# Fitting a nanobody to a bacterial pathogenesis-related protein 1

The target was a bacterial pathogenesis-related protein 1, a member of the widespread CAP superfamily. The site consisted mostly of loops, with small contributions from helix and strand.

Target sequence: MKPSVLSILAFLLSASMASYAANREPKDMAGHMIRAHNQIRKSLDLEGLTWSEPIAAYARQWAKHLATRGGCAMKHRPRTGKYAQRYGENIYWASPTRWSDGRREVQSIDPGVPVKRWADEAANYDYPTNTCDPGKVCGHYTQVVWRNSKQLGCAMALCPNKGQIWVCNYDPPGNYIGEKPY

Starting nanobody, 124 residues: QVQLVESGGGLVQAGDSLRLACAASGITFSDYNMGWFRQAPGKEREYIARITPVEGRAYYADSVKGRYTISRDNAKNTAYLQMNSLKPEDTANYYCAADTRGFGSGWRIEFLYWGQGTQVTVSS

The two are predicted to dock like this:
Amino acid sequence: MKPSVLSILAFLLSASMASYAANREPKDMAGHMIRAHNQIRKSLDLEGLTWSEPIAAYARQWAKHLATRGGCAMKHRPRTGKYAQRYGENIYWASPTRWSDGRREVQSIDPGVPVKRWADEAANYDYPTNTCDPGKVCGHYTQVVWRNSKQLGCAMALCPNKGQIWVCNYDPPGNYIGEKPY
Amino acid sequence: QVQLVESGGGLVQAGDSLRLACAASGITFSDYNMGWFRQAPGKEREYIARITPVEGRAYYADSVKGRYTISRDNAKNTAYLQMNSLKPEDTANYYCAADTRGFGSGWRIEFLYWGQGTQVTVSS
């Protein structure tokens, strides 16, 4: 009896997905992420964040989960259970590049891009009233500039569909209801 | 399983002090943020104070800063709210709340666990 083609195919798919997800983080993630956050925080006279490799590993676990078992969708860690959230969390998703010949490629995205996208929400945020413009989002920005957050860790994972998920985690967490970011 | 039980509410006169307590069960209390909120009739629930699990660092809403003090006693699994210089506008149902240390995603994220509330009425 010949070995089944199905067994060979399953093995190759498993190895390909694992290798693909593991090998694509930008070089100097820590340096880029710290600079991008701290540039914004300095503009508000806030203490800069410091990098935490344990928090980055925590972010990587979730990014890889979303990229593989989470359908390449932005979804925060759950509030309770085994994977319950321990830190503040910002997530960014980017689609693949689509070329006119039908090819899909992973976009080359600098870590500053997610941070800028999060910080641009400042335009929606009204500090005196601690409110967000109706129908808009402010929570990524308020976490970036959360005064009492001290440490940052981030990671990125590639999705099988050539999309990508970026996760940053913050300790202490921010965005508590009723509290101002700074 | 988780229970937060507030006590110490009542009717007081303006200028009086009152101390609320929140007894917690079904959680590892020392690992939880504890918070106090209030809701006056016809109004939305208002954040008052929060105290962190490890450092015991306190945070306050501007409306009560300087008049209220939040504290915790981890040996008794209890959080407290000391309210001084009470005003008629402090009249509300006061709720205790608890949430894990790892809370901070999204915008205006509510606490995970809530008590049933204790009424404070401040007469002029």

All structures and outcomes described here were computed, not measured. Numbering is sequential along each chain and follows no antibody scheme.

At the start, the target's Tyr176 was surrounded by the binder's Asn33 (CDR1), Arg50 (CDR2), Phe103 and Phe111 (both CDR3). Salt bridges joined binder Arg50 to target Glu179, and binder Asp99 to target Arg79. Each step edited the running best nanobody, and only improvements were carried forward.

## Step 1: F111L and L112I

With F111L and L112I in place, the binder was predicted to underperform the running best. In CDR3, Phe111 had rested on target Tyr176, and Leu112 on target Arg79. The variant could not be placed reliably, so its contacts offered no explanation.

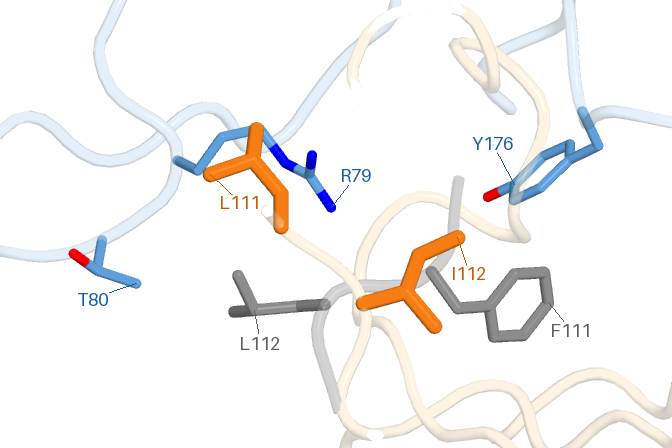
F111L and L112I laid onto the earlier pose, with old side chains gray, new ones orange, and target Arg79, Thr80 and Tyr176 blue. Throughout, dashed lines are the polar contacts of just the one model drawn; a bond that most other predictions lack is treated as absent in the text.

## Step 2: F103G

Once F103G was in the sequence, predicted affinity was much higher, and the edit was kept. The CDR3 phenylalanine had lain against target Arg79 and Tyr176, whereas glycine only grazed target Gln85. Neighbouring hydrogen bonds to target Gln85 and Arg86 also disappeared. The contacts therefore did not explain the gain; glycine's small size and backbone freedom may have relieved strain in the loop.

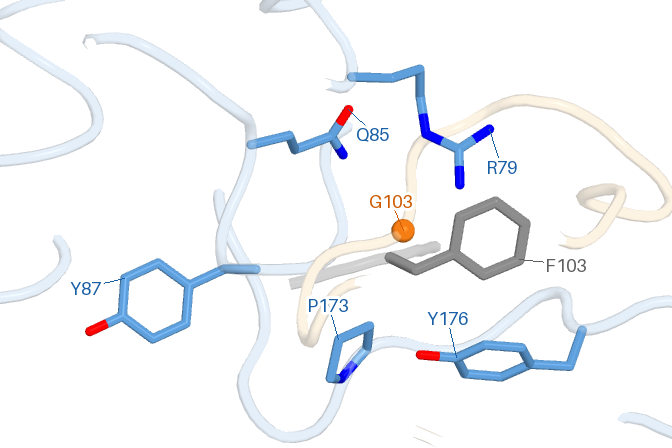
F103G with target Arg79, Gln85 and Tyr176.

## Step 3: Y59N and G104Y

For this binder, Y59N with G104Y greatly hindered predicted binding. Position 59 in CDR2 exchanged contact with target Asn148 for target Glu179. In CDR3, a glycine that had brushed target Gln85 became a tyrosine lying against target Asn175. Losing one ring or accommodating the other could have been costly.

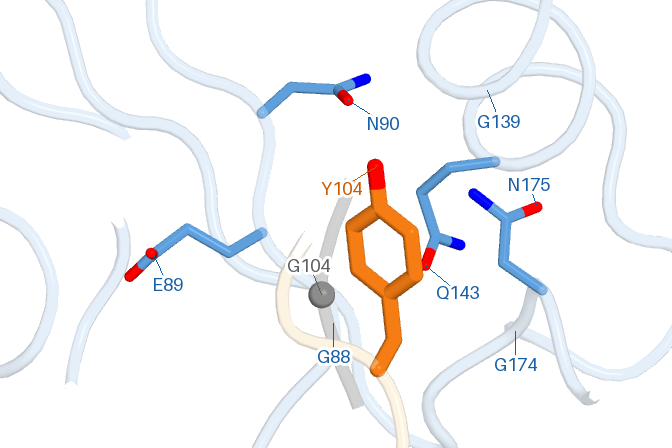
G104Y with target Glu89, Gly174 and Asn175.

## Step 4: N33L and I109Y

Predicted affinity for the N33L and I109Y variant went down sharply. Binder Leu33 still touched target Tyr176 but lacked asparagine's hydrogen bond to it. In CDR3, Tyr109 kept isoleucine's backbone bonds to target Asn175 and Ile177, while its packing moved from Asn175 to target Arg79, with an added hydrogen bond. The missing bond to Tyr176 was a plausible cause, though not an isolated one.

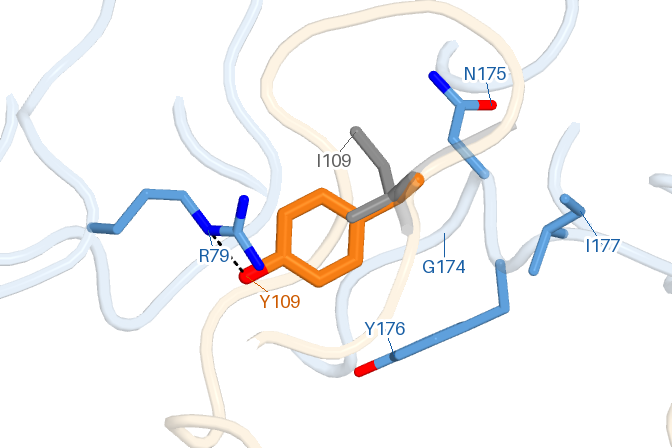
I109Y with target Arg79, Asn175 and Ile177.

## Step 5: D99E and R108G

Compared with the running best, D99E with R108G was predicted to bind worse. Binder Glu99 preserved the salt bridge to target Arg79. Binder Arg108 had leaned on target Ile177, which glycine scarcely reached, and nearby CDR3 contacts with target Asn175 and Cys138 were lost. Removing the arginine may have loosened this stretch.

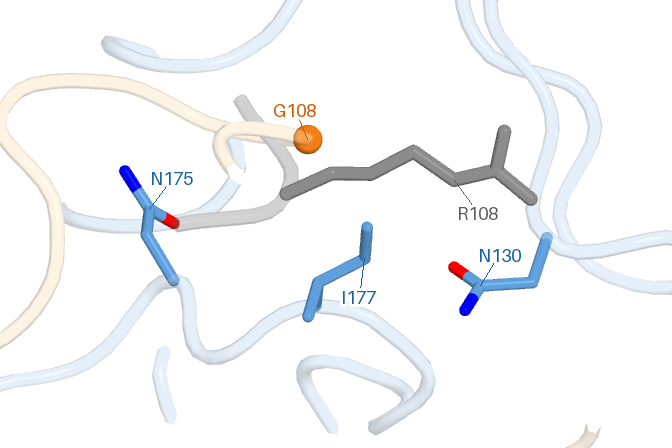
R108G with target Asn130, Asn175 and Ile177.

## Step 6: G103S and G104R

With G103S and G104R in place, the binder was predicted to fall far short of the running best. Both CDR3 glycines had only skimmed target Gln85. Ser103 now hydrogen-bonded to target Gln85, Tyr87 and Gly174, while Arg104 lay against target His76 and Arg79. Repulsion between the arginines, or lost flexibility, may have outweighed the new bonds.

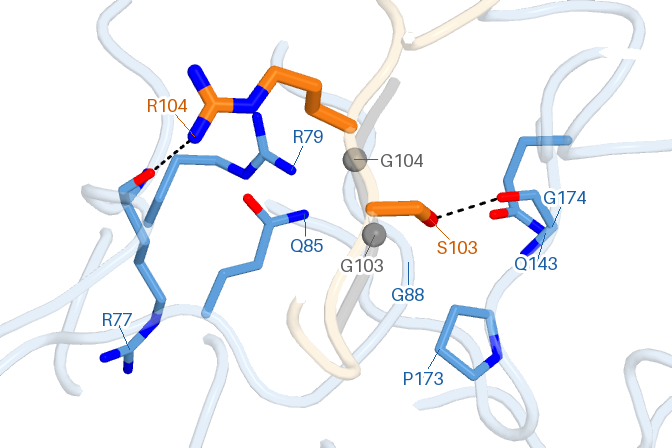
G103S and G104R with target Arg77, Arg79, Gln85 and Gly174.

## Step 7: W107Y and F111Y

Against the running best, the W107Y and F111Y variant won on predicted affinity, and both CDR3 edits were kept. Trp107 had covered a broad target patch including Tyr125, Cys132 and Cys138; tyrosine settled on target His76 instead. Position 111 went from glancing contact with target Tyr176 to packing against target Ile177. Binder Gly104 gained backbone bonds to target Gly174 and Asn175, suggesting that a better-seated loop compensated for the abandoned patch.

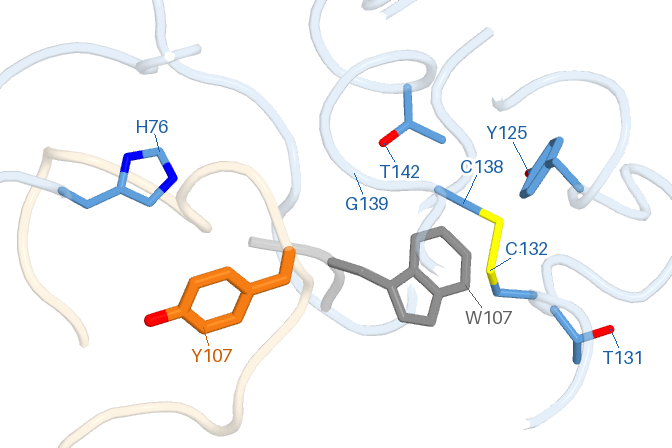
W107Y with target His76, Tyr125, Cys132 and Cys138.

## Step 8: N33H and Y111R

Once N33H and Y111R were in the sequence, predicted affinity was much lower. Binder His33 kept a hydrogen bond to target Tyr176 without the former packing, and binder Arg111 lost tyrosine's hold on target Ile177. The pose shifted, breaking the bridge from binder Asp99 to target Arg79. A new bridge from binder Glu55 to target Arg86 apparently did not compensate.

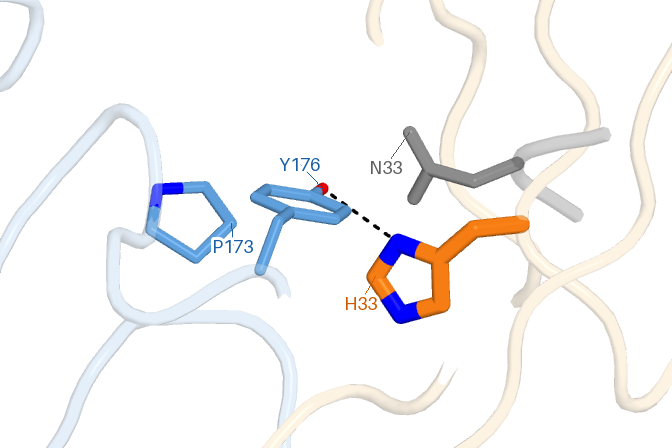
N33H with target Pro173 and Tyr176.

## Step 9: G103S

For this binder, G103S alone hindered predicted binding. Serine pressed against target Tyr176, which glycine had touched lightly, but the flanking binder glycines lost their backbone bonds to target Gln85, Gly174 and Asn175. Even a small side chain seemed to disturb its neighbours.

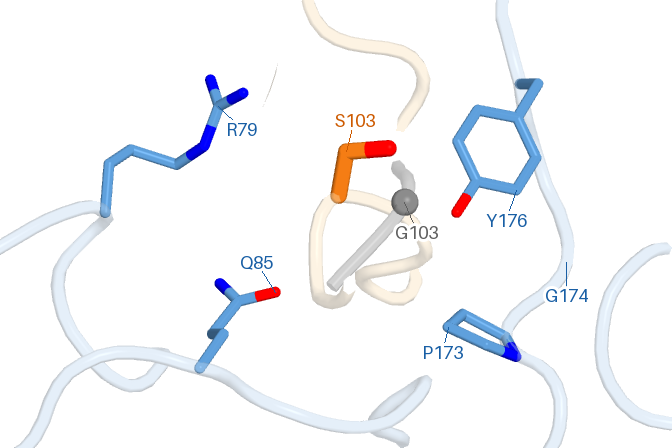
G103S with target Gln85, Gly174 and Tyr176.

## Step 10: D99N and Y111R

Predicted affinity for the D99N and Y111R variant dropped steeply. These CDR3 edits removed the charge paired with target Arg79 and the ring resting on target Ile177. Either loss could have mattered, but no trustworthy pose emerged to distinguish them.

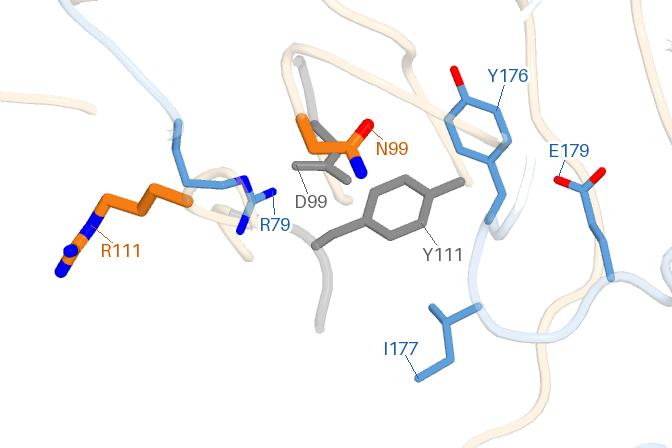
D99N and Y111R laid onto the earlier pose, with target Arg79, Tyr176 and Ile177.

## Step 11: N33V and R50G

Set beside the running best, N33V with R50G was predicted to bind far worse. Binder Asn33 and Arg50 had both held target Tyr176, and Arg50 had paired with target Glu179. The variant's placement was uncertain, but valine's side chain cannot hydrogen-bond, and glycine cannot supply a salt bridge.

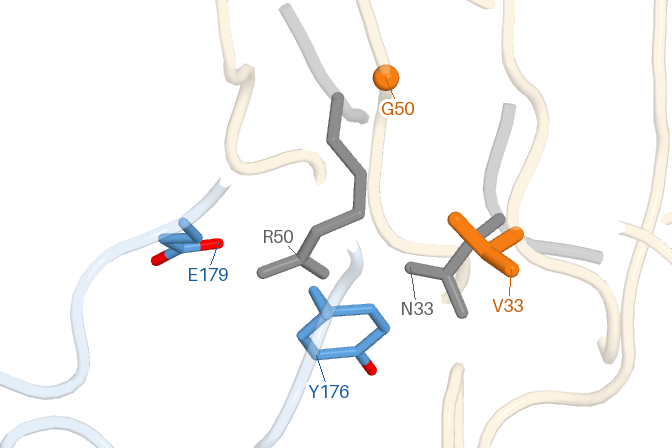
N33V and R50G with target Tyr176 and Glu179.

## Step 12: G103Q and L112E

Against the running best, the G103Q and L112E variant lost heavily on predicted affinity. Both CDR3 positions went from light contacts to packing against target Arg79, with Glu112 adding a salt bridge. Meanwhile, the loop lost backbone bonds to target Gln85, Gly174 and Tyr176. Those may have been worth more than the extra charge pair.

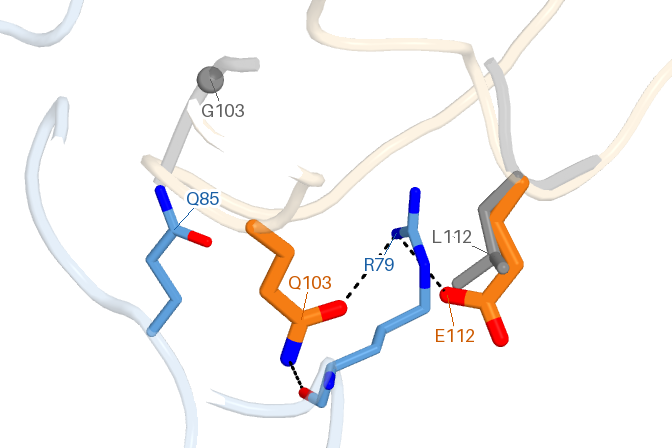
G103Q and L112E with target Arg79 and Gln85, the old binder laid onto the new pose.

## Step 13: I109R and L112M

With I109R and L112M in place, the binder was predicted to outperform the running best, and both CDR3 edits were kept. Methionine lay against target Arg79 and Thr80, which leucine had hardly reached, and binder Glu110 gained a backbone bond to that arginine. Binder Arg109 retained isoleucine's packing there despite the like charge. Methionine's longer, flexible chain may have offset the repulsion, although neither edit was tried alone.

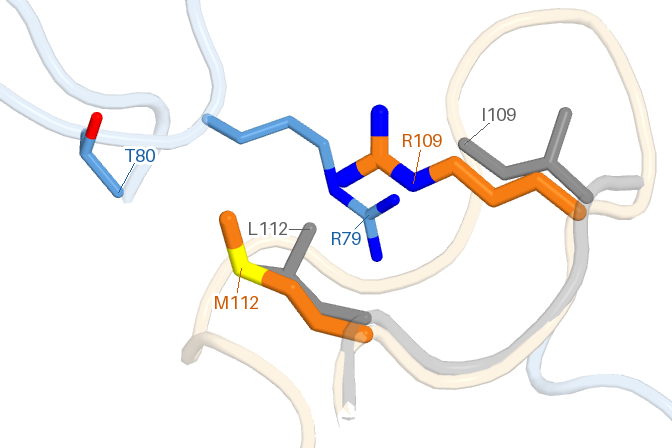
I109R and L112M with target Arg79 and Thr80.

## Step 14: E55D

Once E55D was in the sequence, predicted affinity was essentially unchanged, and the edit was not kept. Neither acid at this CDR2 position made lasting contact with the target. A hydrogen bond gained between framework Tyr47 and target Glu179 brought no evident benefit.

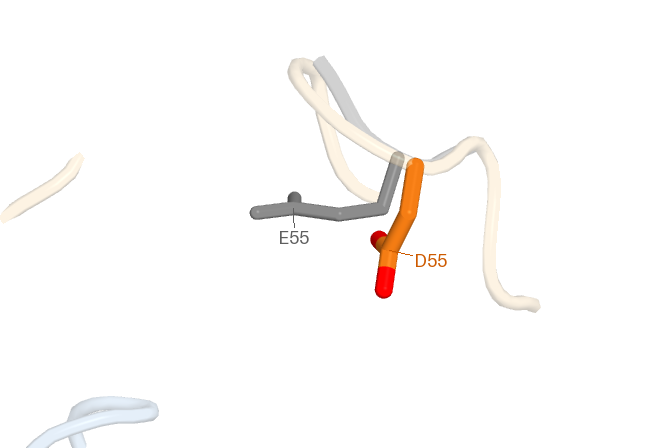
E55D, with no target residue near enough to draw.

## Step 15: G103P

For this binder, G103P severely hindered predicted binding. Like glycine, proline only brushed the target, yet binder Gly102 and Gly104 lost their backbone pairing with target Gln85 and Gly174. Proline restricts backbone angles and lacks an amide hydrogen, so it probably could not reproduce glycine's turn.

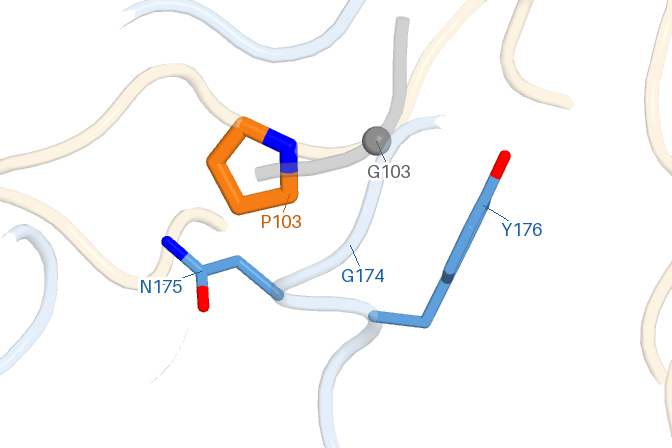
G103P with target Gly174, Asn175 and Tyr176, the old binder laid onto the new pose.

## Step 16: D99R and G103E

Predicted affinity for the D99R and G103E variant fell sharply. Reversing the charge at binder position 99 removed its bridge to target Arg79, which binder Glu103 barely reached. The pose moved, and CDR3 again lost backbone bonds to target Gln85 and Gly174. Relocating the acid apparently could not replace the original pairing.

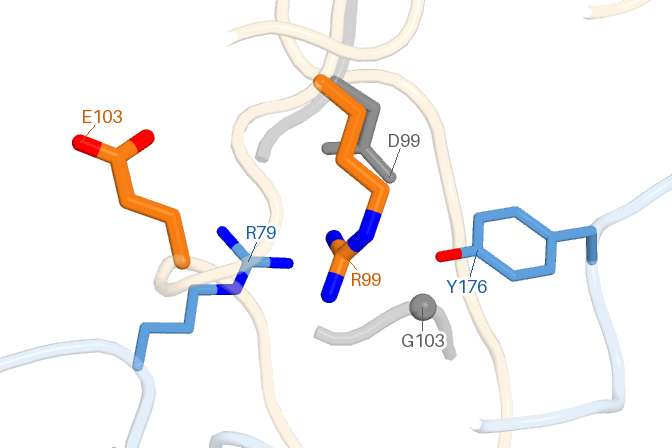
D99R and G103E with target Arg79 and Tyr176, the old binder laid onto the new pose.

## Step 17: G102Y and G103L

Relative to the running best, G102Y with G103L was predicted to bind far worse. In CDR3, Tyr102 replaced glycine's backbone bonds to target Gln85 with broad packing that included target Tyr87 and Pro173, while Leu103 made only faint contact. Binder Asn33 and Arg101 lost hydrogen bonds to target Tyr176. Added bulk seemed a poor substitute for polar fit.

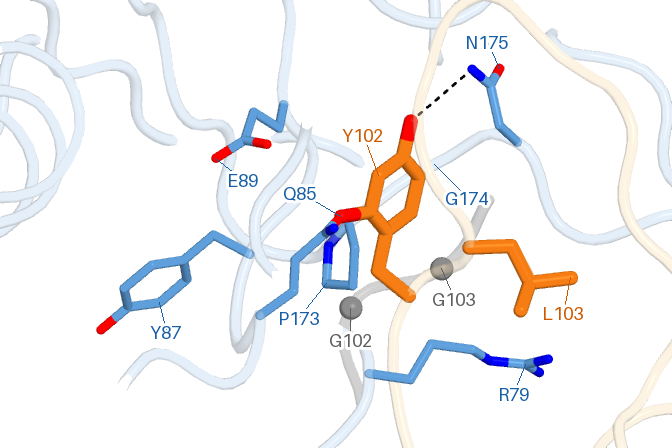
G102Y and G103L with target Gln85, Tyr87 and Pro173.

## Step 18: V54G and S105T

Against the running best, the V54G and S105T variant won on predicted affinity, and both edits were kept. Position 54 in CDR2 had no stable target contact before or after. In CDR3, Thr105 retained serine's contact with target His76 and added a backbone bond to target Asn175, while the preceding glycines gained bonds to target Tyr176 and Gln85. Threonine's branching may have steadied the loop, though V54G could also have contributed.

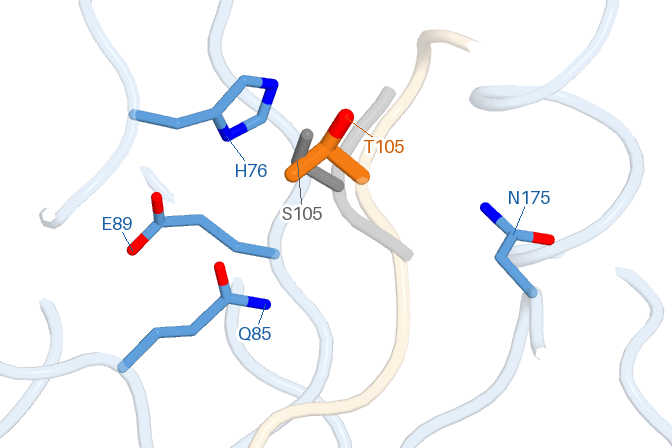
S105T with target His76, Gln85 and Asn175.

## The design carrying V54G, F103G, S105T, W107Y, I109R, F111Y and L112M

The overall best combined the edits of steps 2, 7, 13 and 18. It was predicted to bind far better than the starting nanobody, through a confidently modelled interface.

Final sequence: QVQLVESGGGLVQAGDSLRLACAASGITFSDYNMGWFRQAPGKEREYIARITPGEGRAYYADSVKGRYTISRDNAKNTAYLQMNSLKPEDTANYYCAADTRGGGTGYRREYMYWGQGTQVTVSS

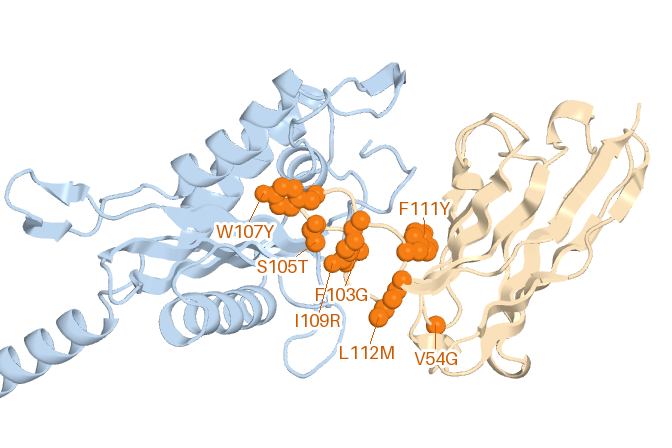
The final complex, with the target pale blue, the binder pale orange and side chains that differ from the start as orange spheres.

## What this target wanted from a binder

The predictions favored glycines at binder positions 102 to 104, whose backbone hydrogen-bonded to target Gln85, Gly174 and Tyr176. The evidence was firmest at 103, where glycine beat phenylalanine, serine and proline in single edits.

They also favored keeping the binder's polar anchors: Asn33 on target Tyr176, Arg50 opposite target Glu179, and Asp99 opposite target Arg79, although these were altered only in paired edits. Binder aromatics supplied the surrounding packing, with Phe37, Tyr47 and Tyr111 along target residues 176 to 179, and Tyr59 on target Asn148. Elsewhere in CDR3, the preferred design had a compact threonine at 105, tyrosine at 107, and long, flexible side chains at 108, 109 and 112, reaching target Ile177, Arg79 and Thr80.

The predictions argued against filling the glycine stretch, replacing the polar anchors or removing the ring at binder position 111. Added side-chain contacts repeatedly failed to help when the loop's backbone bonds were lost with them.